Minibinder design against YopX protein domain-containing protein

The target is YopX protein domain-containing protein, with the sequence MKIEIELRQCYVGDKKALFHKWIVSSRESYSLPARNIIIIEGLIEYEDGNLDTVNYGLIKFIDNKHAEYIWDRE

The starting minibinder is PSEIEEFVEMLANVAKEMTEEEAAKGVRIVARAVAKRFGETVESVKERIYKRMRKKGFSKKFVDNIKAILS

Backbone model:
């Protein structure tokens, strides 16, 4: 079986990167009142091959691939 | 805002870049965390997340696809 995996290109700031996957996690707050802190990060690979996990808001994709049915049009 | 509201807001910012499987994993993780903290069933919390997603403007089709993955 042959599978070719093409990673999406993105930018983190001015650095070009390849996007691998989203990571959603949860941790407990140490502040009061106690609560869950929800974290969404992207695993990215810079051109030099270094991997990093960065906050979802720092990742800008070059292509516009998304499902048109995600949103209600009303 | 509750953890559910926070997650749905974050998801609204990133869902167009996610697969449905990735979004479903996120729903599961949040549901487990909230269920643990409040002593609710995971299924009860999932339903609250789905309802909040619809209120935020996610389509029925998208939410139903996530439900199917998590069923």
């Amino acid at each position: 079986m042959k599978i070719e995996i093409e990673l999406r290109q993105c930018y983190v700031g001015d650095k070009k990167a390849l996007f691998h996957k989203w990571i959603v996690s949860s941790r407990e707050s140490y502040s009061l009142p106690a609560r869950n802190i929800i974290i969404i990060e992207g695993l990215i690979e810079y051109e030099d091959g270094n991997l990093d996990t960065v906050n979802y808001g720092l990742i800008k994709f070059i292509d516009n691939k998304h499902a048109e049915y995600i949103w209600d049009r009303e | 805002p509750s953890e559910i509201e926070e997650f749905v807001e974050m998801l609204a910012n990133v869902a167009k870049e996610m697969t449905e499987e990735e979004a479903a994993k996120g729903v599961r993780i949040v549901a487990r965390a909230v269920a643990k903290r409040f002593g609710e069933t995971v299924e009860s919390v999932k339903e609250r997340i789905y309802k909040r997603m619809r209120k935020k403007g996610f389509s029925k089709k998208f939410v139903d696809n996530i439900k199917a993955i998590l069923s």

All structures and binding effects described here come from computation, not from experiment.

The first candidate carries p.Thr19Ser, at a binder loop residue with no steady target contact. Expected binding is unchanged, and the parent sequence, the best design so far, stays. Serine also makes no steady contact, so the lost methyl group probably matters little.

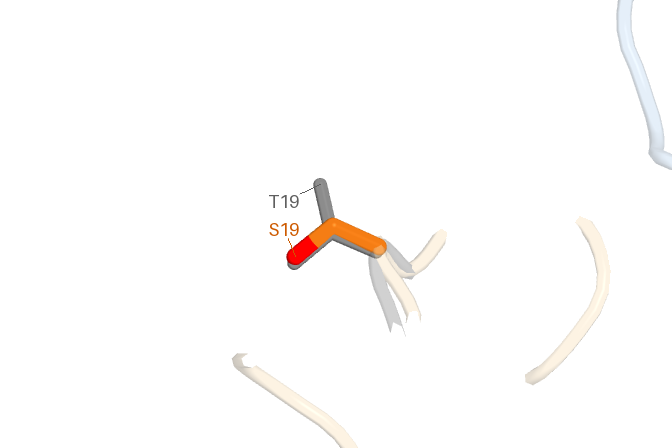
The p.Thr19Ser edit, with the old side chain gray and the new one orange; target residues, blue in these views, are too distant to appear. Here and below, any dashes link polar atoms that lie close in one sampled model; the discussion ignores those that don't recur across predictions.

The edit p.Lys16Arg replaces a loop lysine resting against target His66. This candidate is expected to bind about as well as the parent sequence and is not kept. Arginine preserves both the contact and the positive charge.

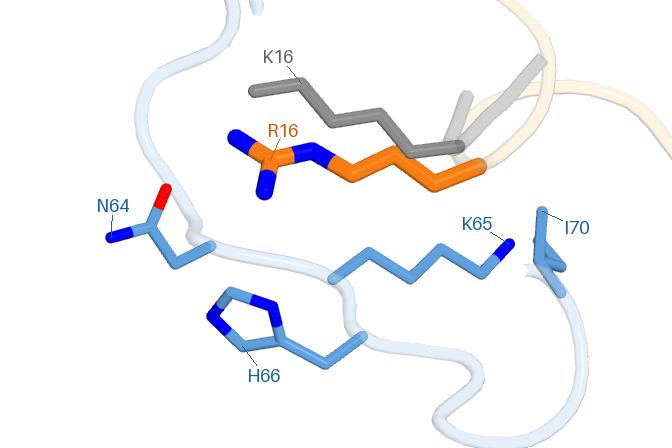
The p.Lys16Arg edit with target Asn64, Lys65, His66 and Ile70.

Next comes p.Glu3Gln/p.Leu11Tyr/p.Glu17Val. In helix 1, Glu3 hydrogen-bonds to target Asn36 and Leu11 grazes target Ile40; loop residue Glu17 forms a salt bridge with target Arg8 and lies against Trp22 and Phe61. A far weaker binder is expected, and the edits are dropped. The model cannot place this binder reliably. Valine cannot pair with arginine, but no single edit can be blamed.

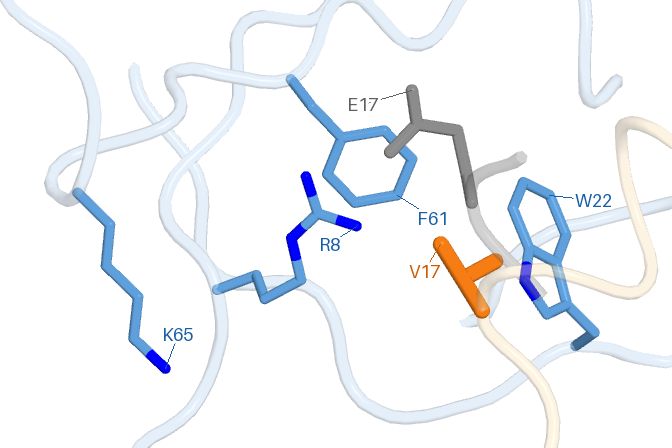
The p.Glu17Val edit with target Arg8, Trp22, Phe61 and Lys65.

With p.Glu3Phe, only the glutamate bonded to the side chain and backbone of target Asn36 changes. The candidate is expected to be a weaker binder and is discarded. Its position on the target is uncertain, perhaps because a phenyl ring cannot replace those hydrogen bonds.

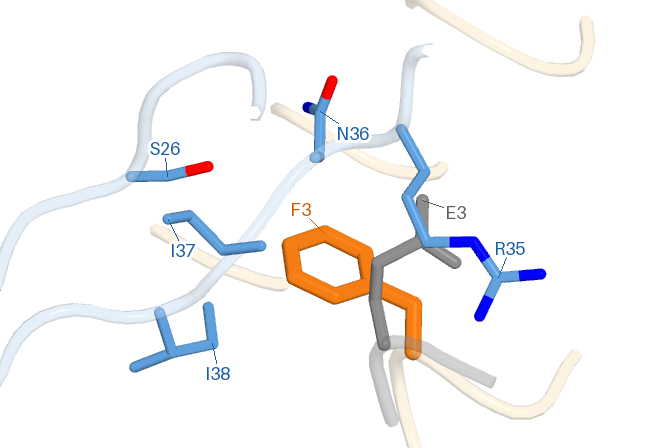
The p.Glu3Phe edit with target Ser26, Arg35, Asn36, Ile37 and Ile38.

In helix 1, p.Ala12Thr alters a residue touching target Trp71. Expected binding holds level, so alanine stays. Threonine meets the same ring, apparently fitting without adding anything useful.

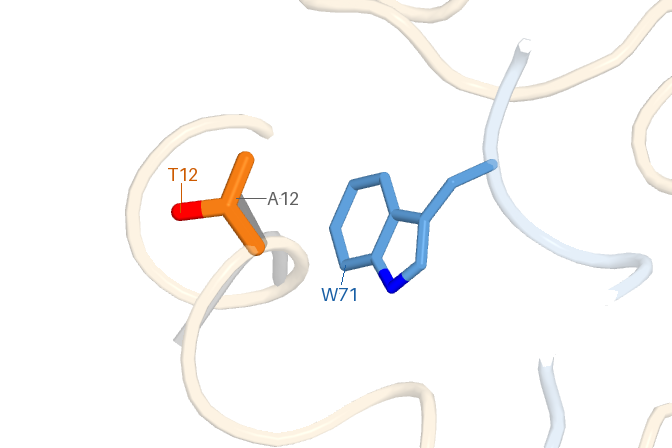
The p.Ala12Thr edit with target Trp71.

The edit p.Glu17Asn shortens and neutralizes the residue that pairs with target Arg8 and contacts Trp22 and Phe61. This is expected to be a stronger binder, and it becomes the parent sequence. Asn17 hydrogen-bonds to Arg8, lies against it and Phe61, and retains the backbone hydrogen bond to Trp22. A compact amide may suit this partly aromatic site better than a charge does.

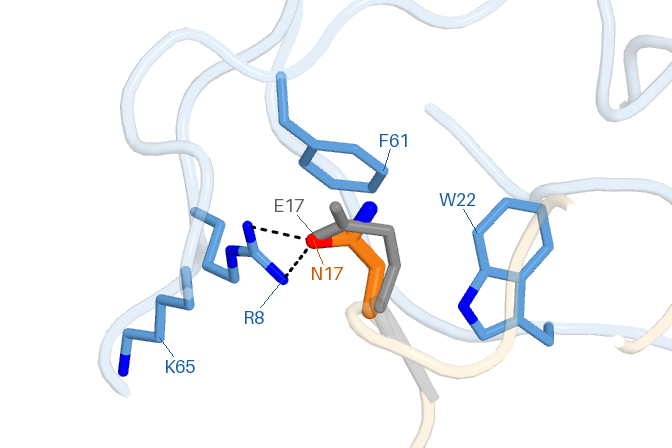
The p.Glu17Asn edit with target Arg8, Trp22, Phe61 and Lys65.

On this background, p.Lys16Arg changes a lysine that only brushes target Asn64, Lys65 and Ile70. No real change in binding is expected, and lysine remains. Arginine settles against Asn64, seemingly to little effect.

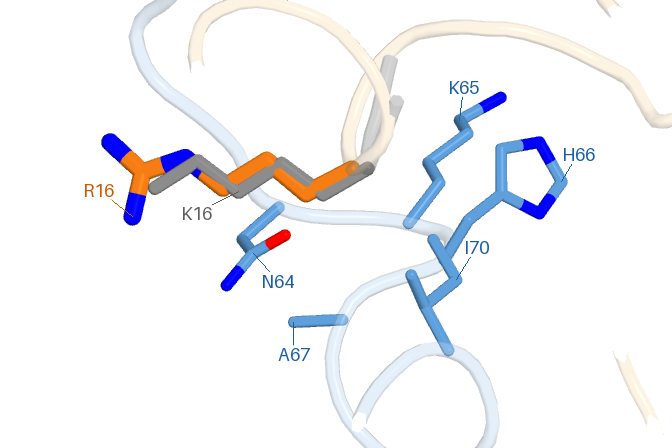
The p.Lys16Arg edit with target Asn64, Lys65, His66, Ala67 and Ile70.

In helix 2, p.Glu22Asp shortens a side chain that touches target Trp22 and hydrogen-bonds to its backbone. The expected result is a weaker binder, which is set aside. Aspartate still touches Trp22 but loses the bond, probably for lack of reach. Binder Phe7 also loses contact with target Ile40.

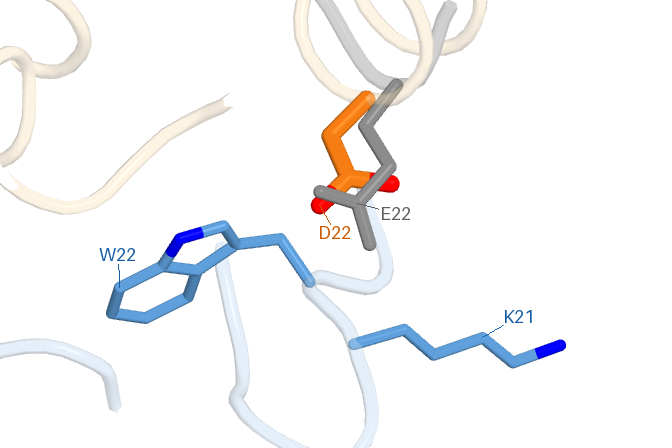
The p.Glu22Asp edit with target Lys21 and Trp22.

Further along helix 2, p.Gly26Ala adds a methyl group where glycine scarcely reaches target Val24. A stronger binder is expected, and the edit enters the parent sequence. Ala26 now sits against Val24, and this nonpolar contact, along with alanine's preference for helices, may explain the gain. Binder Glu22 loses its hydrogen bond here too, so that bond alone seems not to decide the outcome.

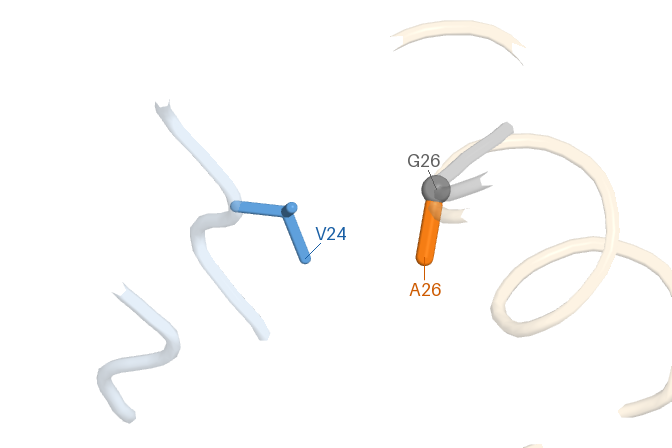
The p.Gly26Ala edit with target Val24.

The next candidate is p.Glu3Lys/p.Met10Phe/p.Ile29Tyr/p.Arg37Asp. Glu3 bonds to target Asn36, and Met10 in helix 1 covers target Ile38, Ile39, Ile40 and Tyr56. In helix 2, Ile29 meets target Val24 and Ser25, while Arg37 bonds to the backbone of target Ala34. The combination is expected to be a much weaker binder and is rejected. No dependable binding arrangement emerges. The rings may crowd the interface, though the charge reversals could also contribute.

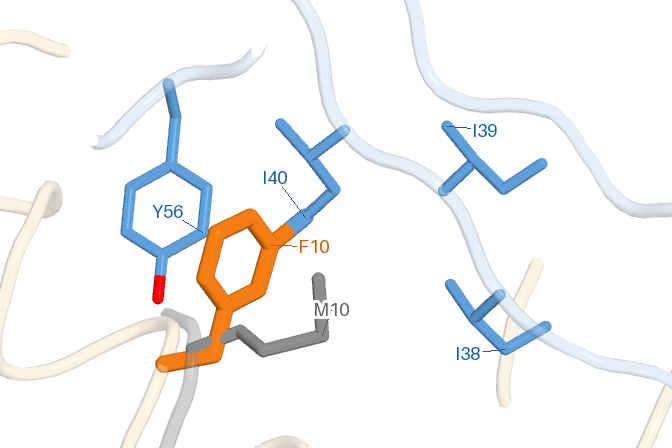
The p.Met10Phe edit with target Ile38, Ile39, Ile40 and Tyr56.

When p.Lys16Arg is applied to the current parent sequence, the lysine touches target Asn64 and shares a backbone hydrogen bond with target Lys65. Expected binding is about equal, and the edit is not adopted. Arginine only skims Asn64, His66 and Ile70, suggesting that the lysine's contacts contribute little.

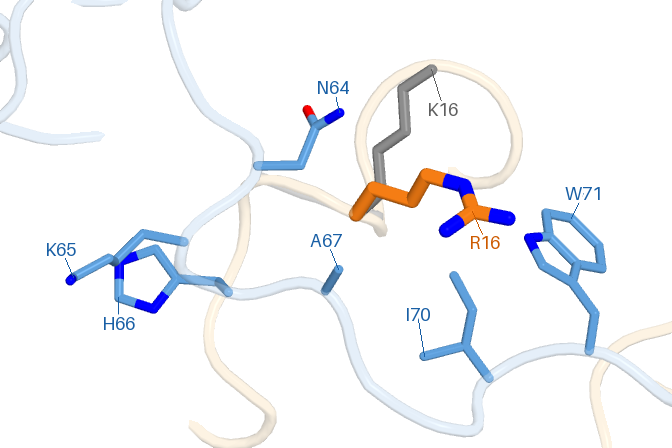
The p.Lys16Arg edit with target Asn64, Lys65, His66, Ala67, Ile70 and Trp71.

In p.Val30Lys/p.Gly57His/p.Phe62Ile, Val30 of helix 2 contacts target Ile38, loop residue Gly57 makes a backbone hydrogen bond with target Asp72, and Phe62 of helix 4 lies on target Tyr69 and Ile70. A far weaker binder is expected, so the parent sequence stands. Lys30 still meets Ile38 and bonds to the Asn36 backbone, His57 keeps the Asp72 bond, and Ile62 loses Ile70. A charge beside a nonpolar patch and the missing ring are plausible causes, though neither is isolated.

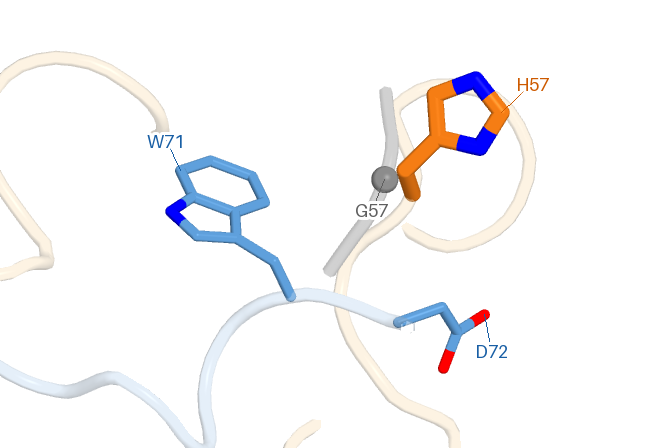
The p.Gly57His edit with target Trp71 and Asp72.

The loop edit p.Thr41Ser affects a residue with no lasting target contact. The candidate is expected to be neither stronger nor weaker as a binder and is not retained. Serine likewise stays clear of the target.

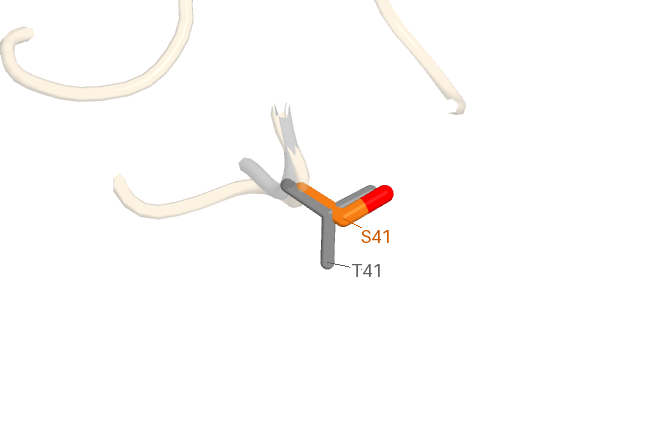
The p.Thr41Ser edit, with no target residue near enough to draw.

Another candidate combines p.Glu6Ile/p.Phe7Leu/p.Ala12Val/p.Lys56Arg. In helix 1, Glu6 forms a salt bridge with target Arg35, Phe7 contacts target Ile38 and Ala12 touches target Trp71, which Lys56 of helix 3 just reaches. Expected binding is weaker, and none of the edits is kept. Ile6 and Val12 lack steady contacts, Leu7 retains Ile38, and Arg56 grazes Ile70. Binder Glu3 also loses its bonds to Asn36, so the cost may be spread along helix 1.

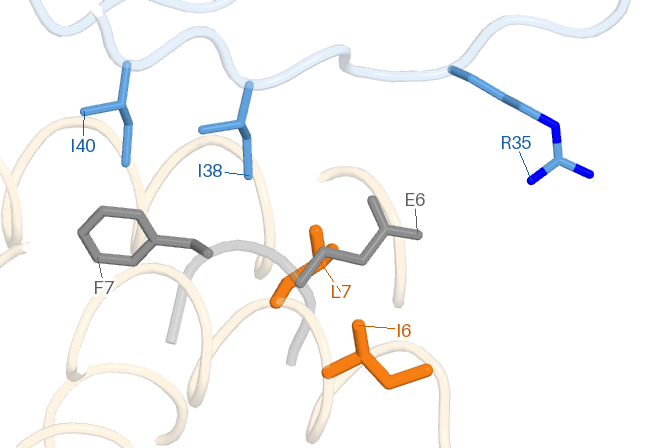
The p.Phe7Leu/p.Glu6Ile edits with target Arg35, Ile38 and Ile40.

Next is p.Lys16Glu/p.Thr19Ser/p.Arg37Gln/p.Phe62Tyr. Lys16 contacts target Asn64 and Lys65, Thr19 brushes target His66, Arg37 meets target Ala34 and Arg35, and Phe62 rests on target Tyr69 and Ile70. Together the edits are expected to give a stronger binder, the new parent sequence. Glu16 hydrogen-bonds to target Trp71 and the His66 backbone and touches Ile70. Gln37 bonds to target Asn36, Tyr62 keeps the old ring's contacts, and Ser19 has no steady partner. The new bonds and the removal of positive charge near Lys65 and Arg35 may help, but their shares are unknown.

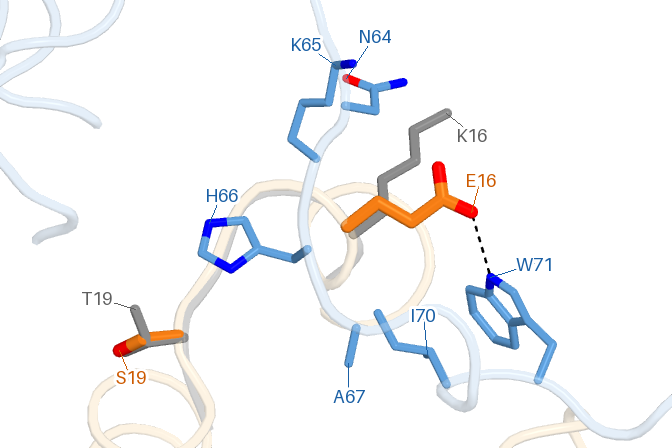
The p.Lys16Glu/p.Thr19Ser edits with target Asn64, Lys65, His66, Ala67, Ile70 and Trp71.

The edits p.Met10Gln/p.Glu16Arg/p.Lys25Asp/p.Gln37Lys replace the methionine on the target's Ile38 patch, the glutamate bonded to target Trp71, a helix 2 lysine without steady contacts, and the glutamine bonded to target Asn36. This candidate is expected to be a weaker binder and goes no further. Gln10 bonds to the Ile38 backbone but retains nonpolar contact only with Ile40 and Tyr56. Arg16 and Lys37 lose their predecessors' hydrogen bonds, and Asp25 remains unengaged. Poorer packing and lost bonds could both contribute.

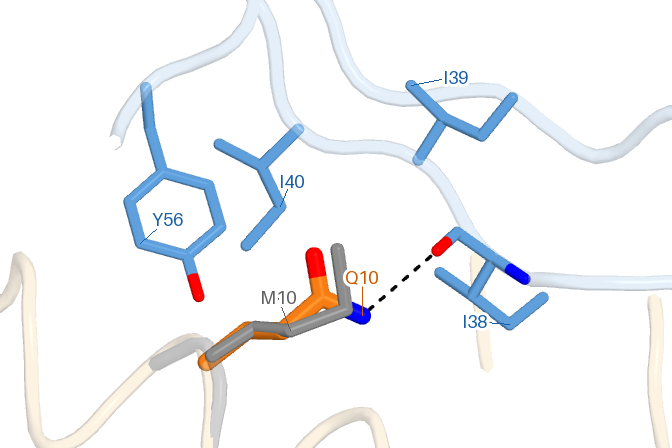
The p.Met10Gln edit with target Ile38, Ile39, Ile40 and Tyr56.

With p.Ala15Arg, a small loop residue against target Ile70 becomes long and charged. A much weaker binder is expected, and alanine is retained. Arginine finds no steady contact, and neighboring Glu16 loses its bond to target Trp71. The side chain probably does not fit and disturbs the loop.

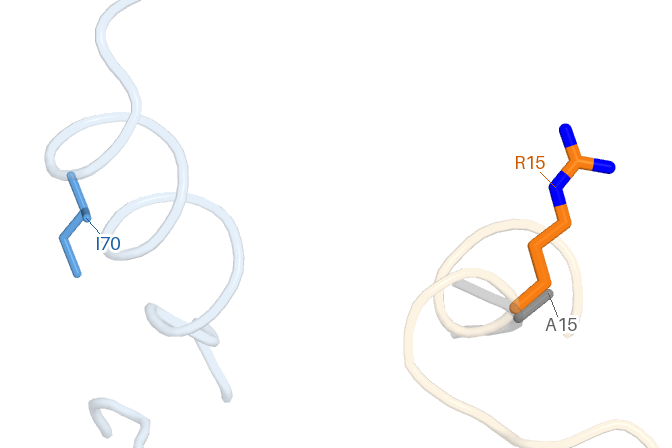
The p.Ala15Arg edit with target Ile70.

In p.Glu6Lys/p.Ala26Gly/p.Val34Leu, Glu6 pairs with target Arg35, Ala26 contacts target Val24, and Val34 of helix 2 hardly reaches target Asn36. The candidate is expected to be a stronger binder and takes over as the parent sequence. Leu34 extends to Asn36 and Ile38, while Lys6 puts like charge near Arg35, Gly26 largely gives up Val24, and binder Glu3 leaves Asn36. Leucine's added packing is the likeliest benefit, though it is not tested alone.

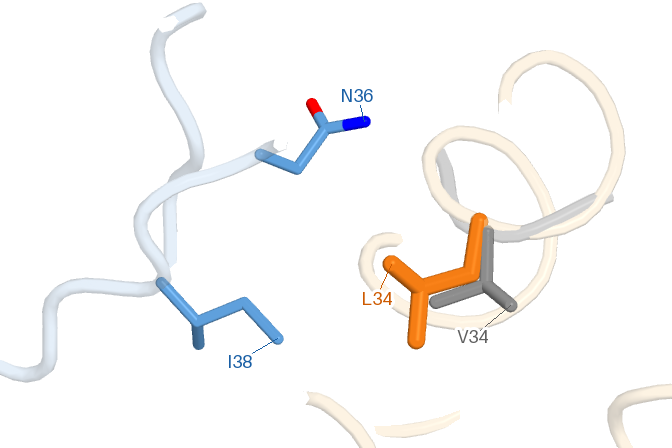
The p.Val34Leu edit with target Asn36 and Ile38.

The edit p.Phe7Trp enlarges the ring lying on target Ile38 and Ile40. It is expected to make a far weaker binder and is not kept. Trp7 contacts target Ile37 and Ile38 instead, while binder Ala12 and Glu16 lose target Trp71 and binder Asn13 loses target Tyr56. The larger ring may displace helix 1 and the following loop.

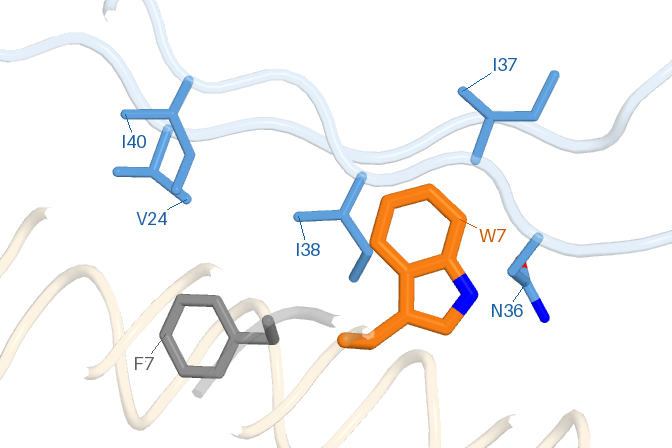
The p.Phe7Trp edit with target Val24, Asn36, Ile37, Ile38 and Ile40.

The best design carries p.Glu6Lys/p.Lys16Glu/p.Glu17Asn/p.Thr19Ser/p.Val34Leu/p.Arg37Gln/p.Phe62Tyr. It has a confidently modelled interface and is expected to be a far stronger binder than the start. Its sequence is PSEIEKFVEMLANVAENMSEEEAAKGVRIVARALAKQFGETVESVKERIYKRMRKKGFSKKYVDNIKAILS

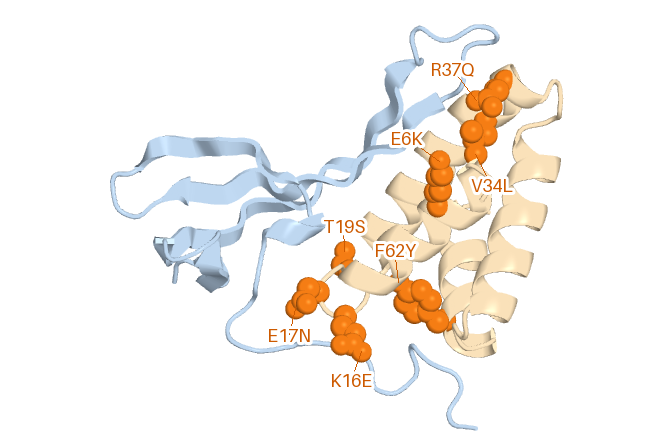
The final complex, with the target pale blue, the binder pale orange and side chains that differ from the start as orange spheres.

The predictions favor well-fitted nonpolar side chains over target Ile38, Ile40, Tyr56 and Val24, supplied by binder Phe7, Met10, Val14, Ile29, Val30 and Leu34. Against target Tyr69, Ile70 and Trp71, they favor a small residue at binder position 15, with aromatic rings retained at 58 and 62. The preferred polar partners are Asn17 for target Arg8 and, on evidence from combined edits, Glu16 for target Trp71 and Gln37 for target Asn36. Binder Arg54, Gly57 and Ser59 maintain bonds to the target's Tyr69 to Asp72 loop, while positions 19 and 41 tolerate serine or threonine. The predictions argue against tryptophan at binder position 7, arginine at 15, phenylalanine at 3 and aspartate at 22, and less directly against polar or charged residues at 10 and 30.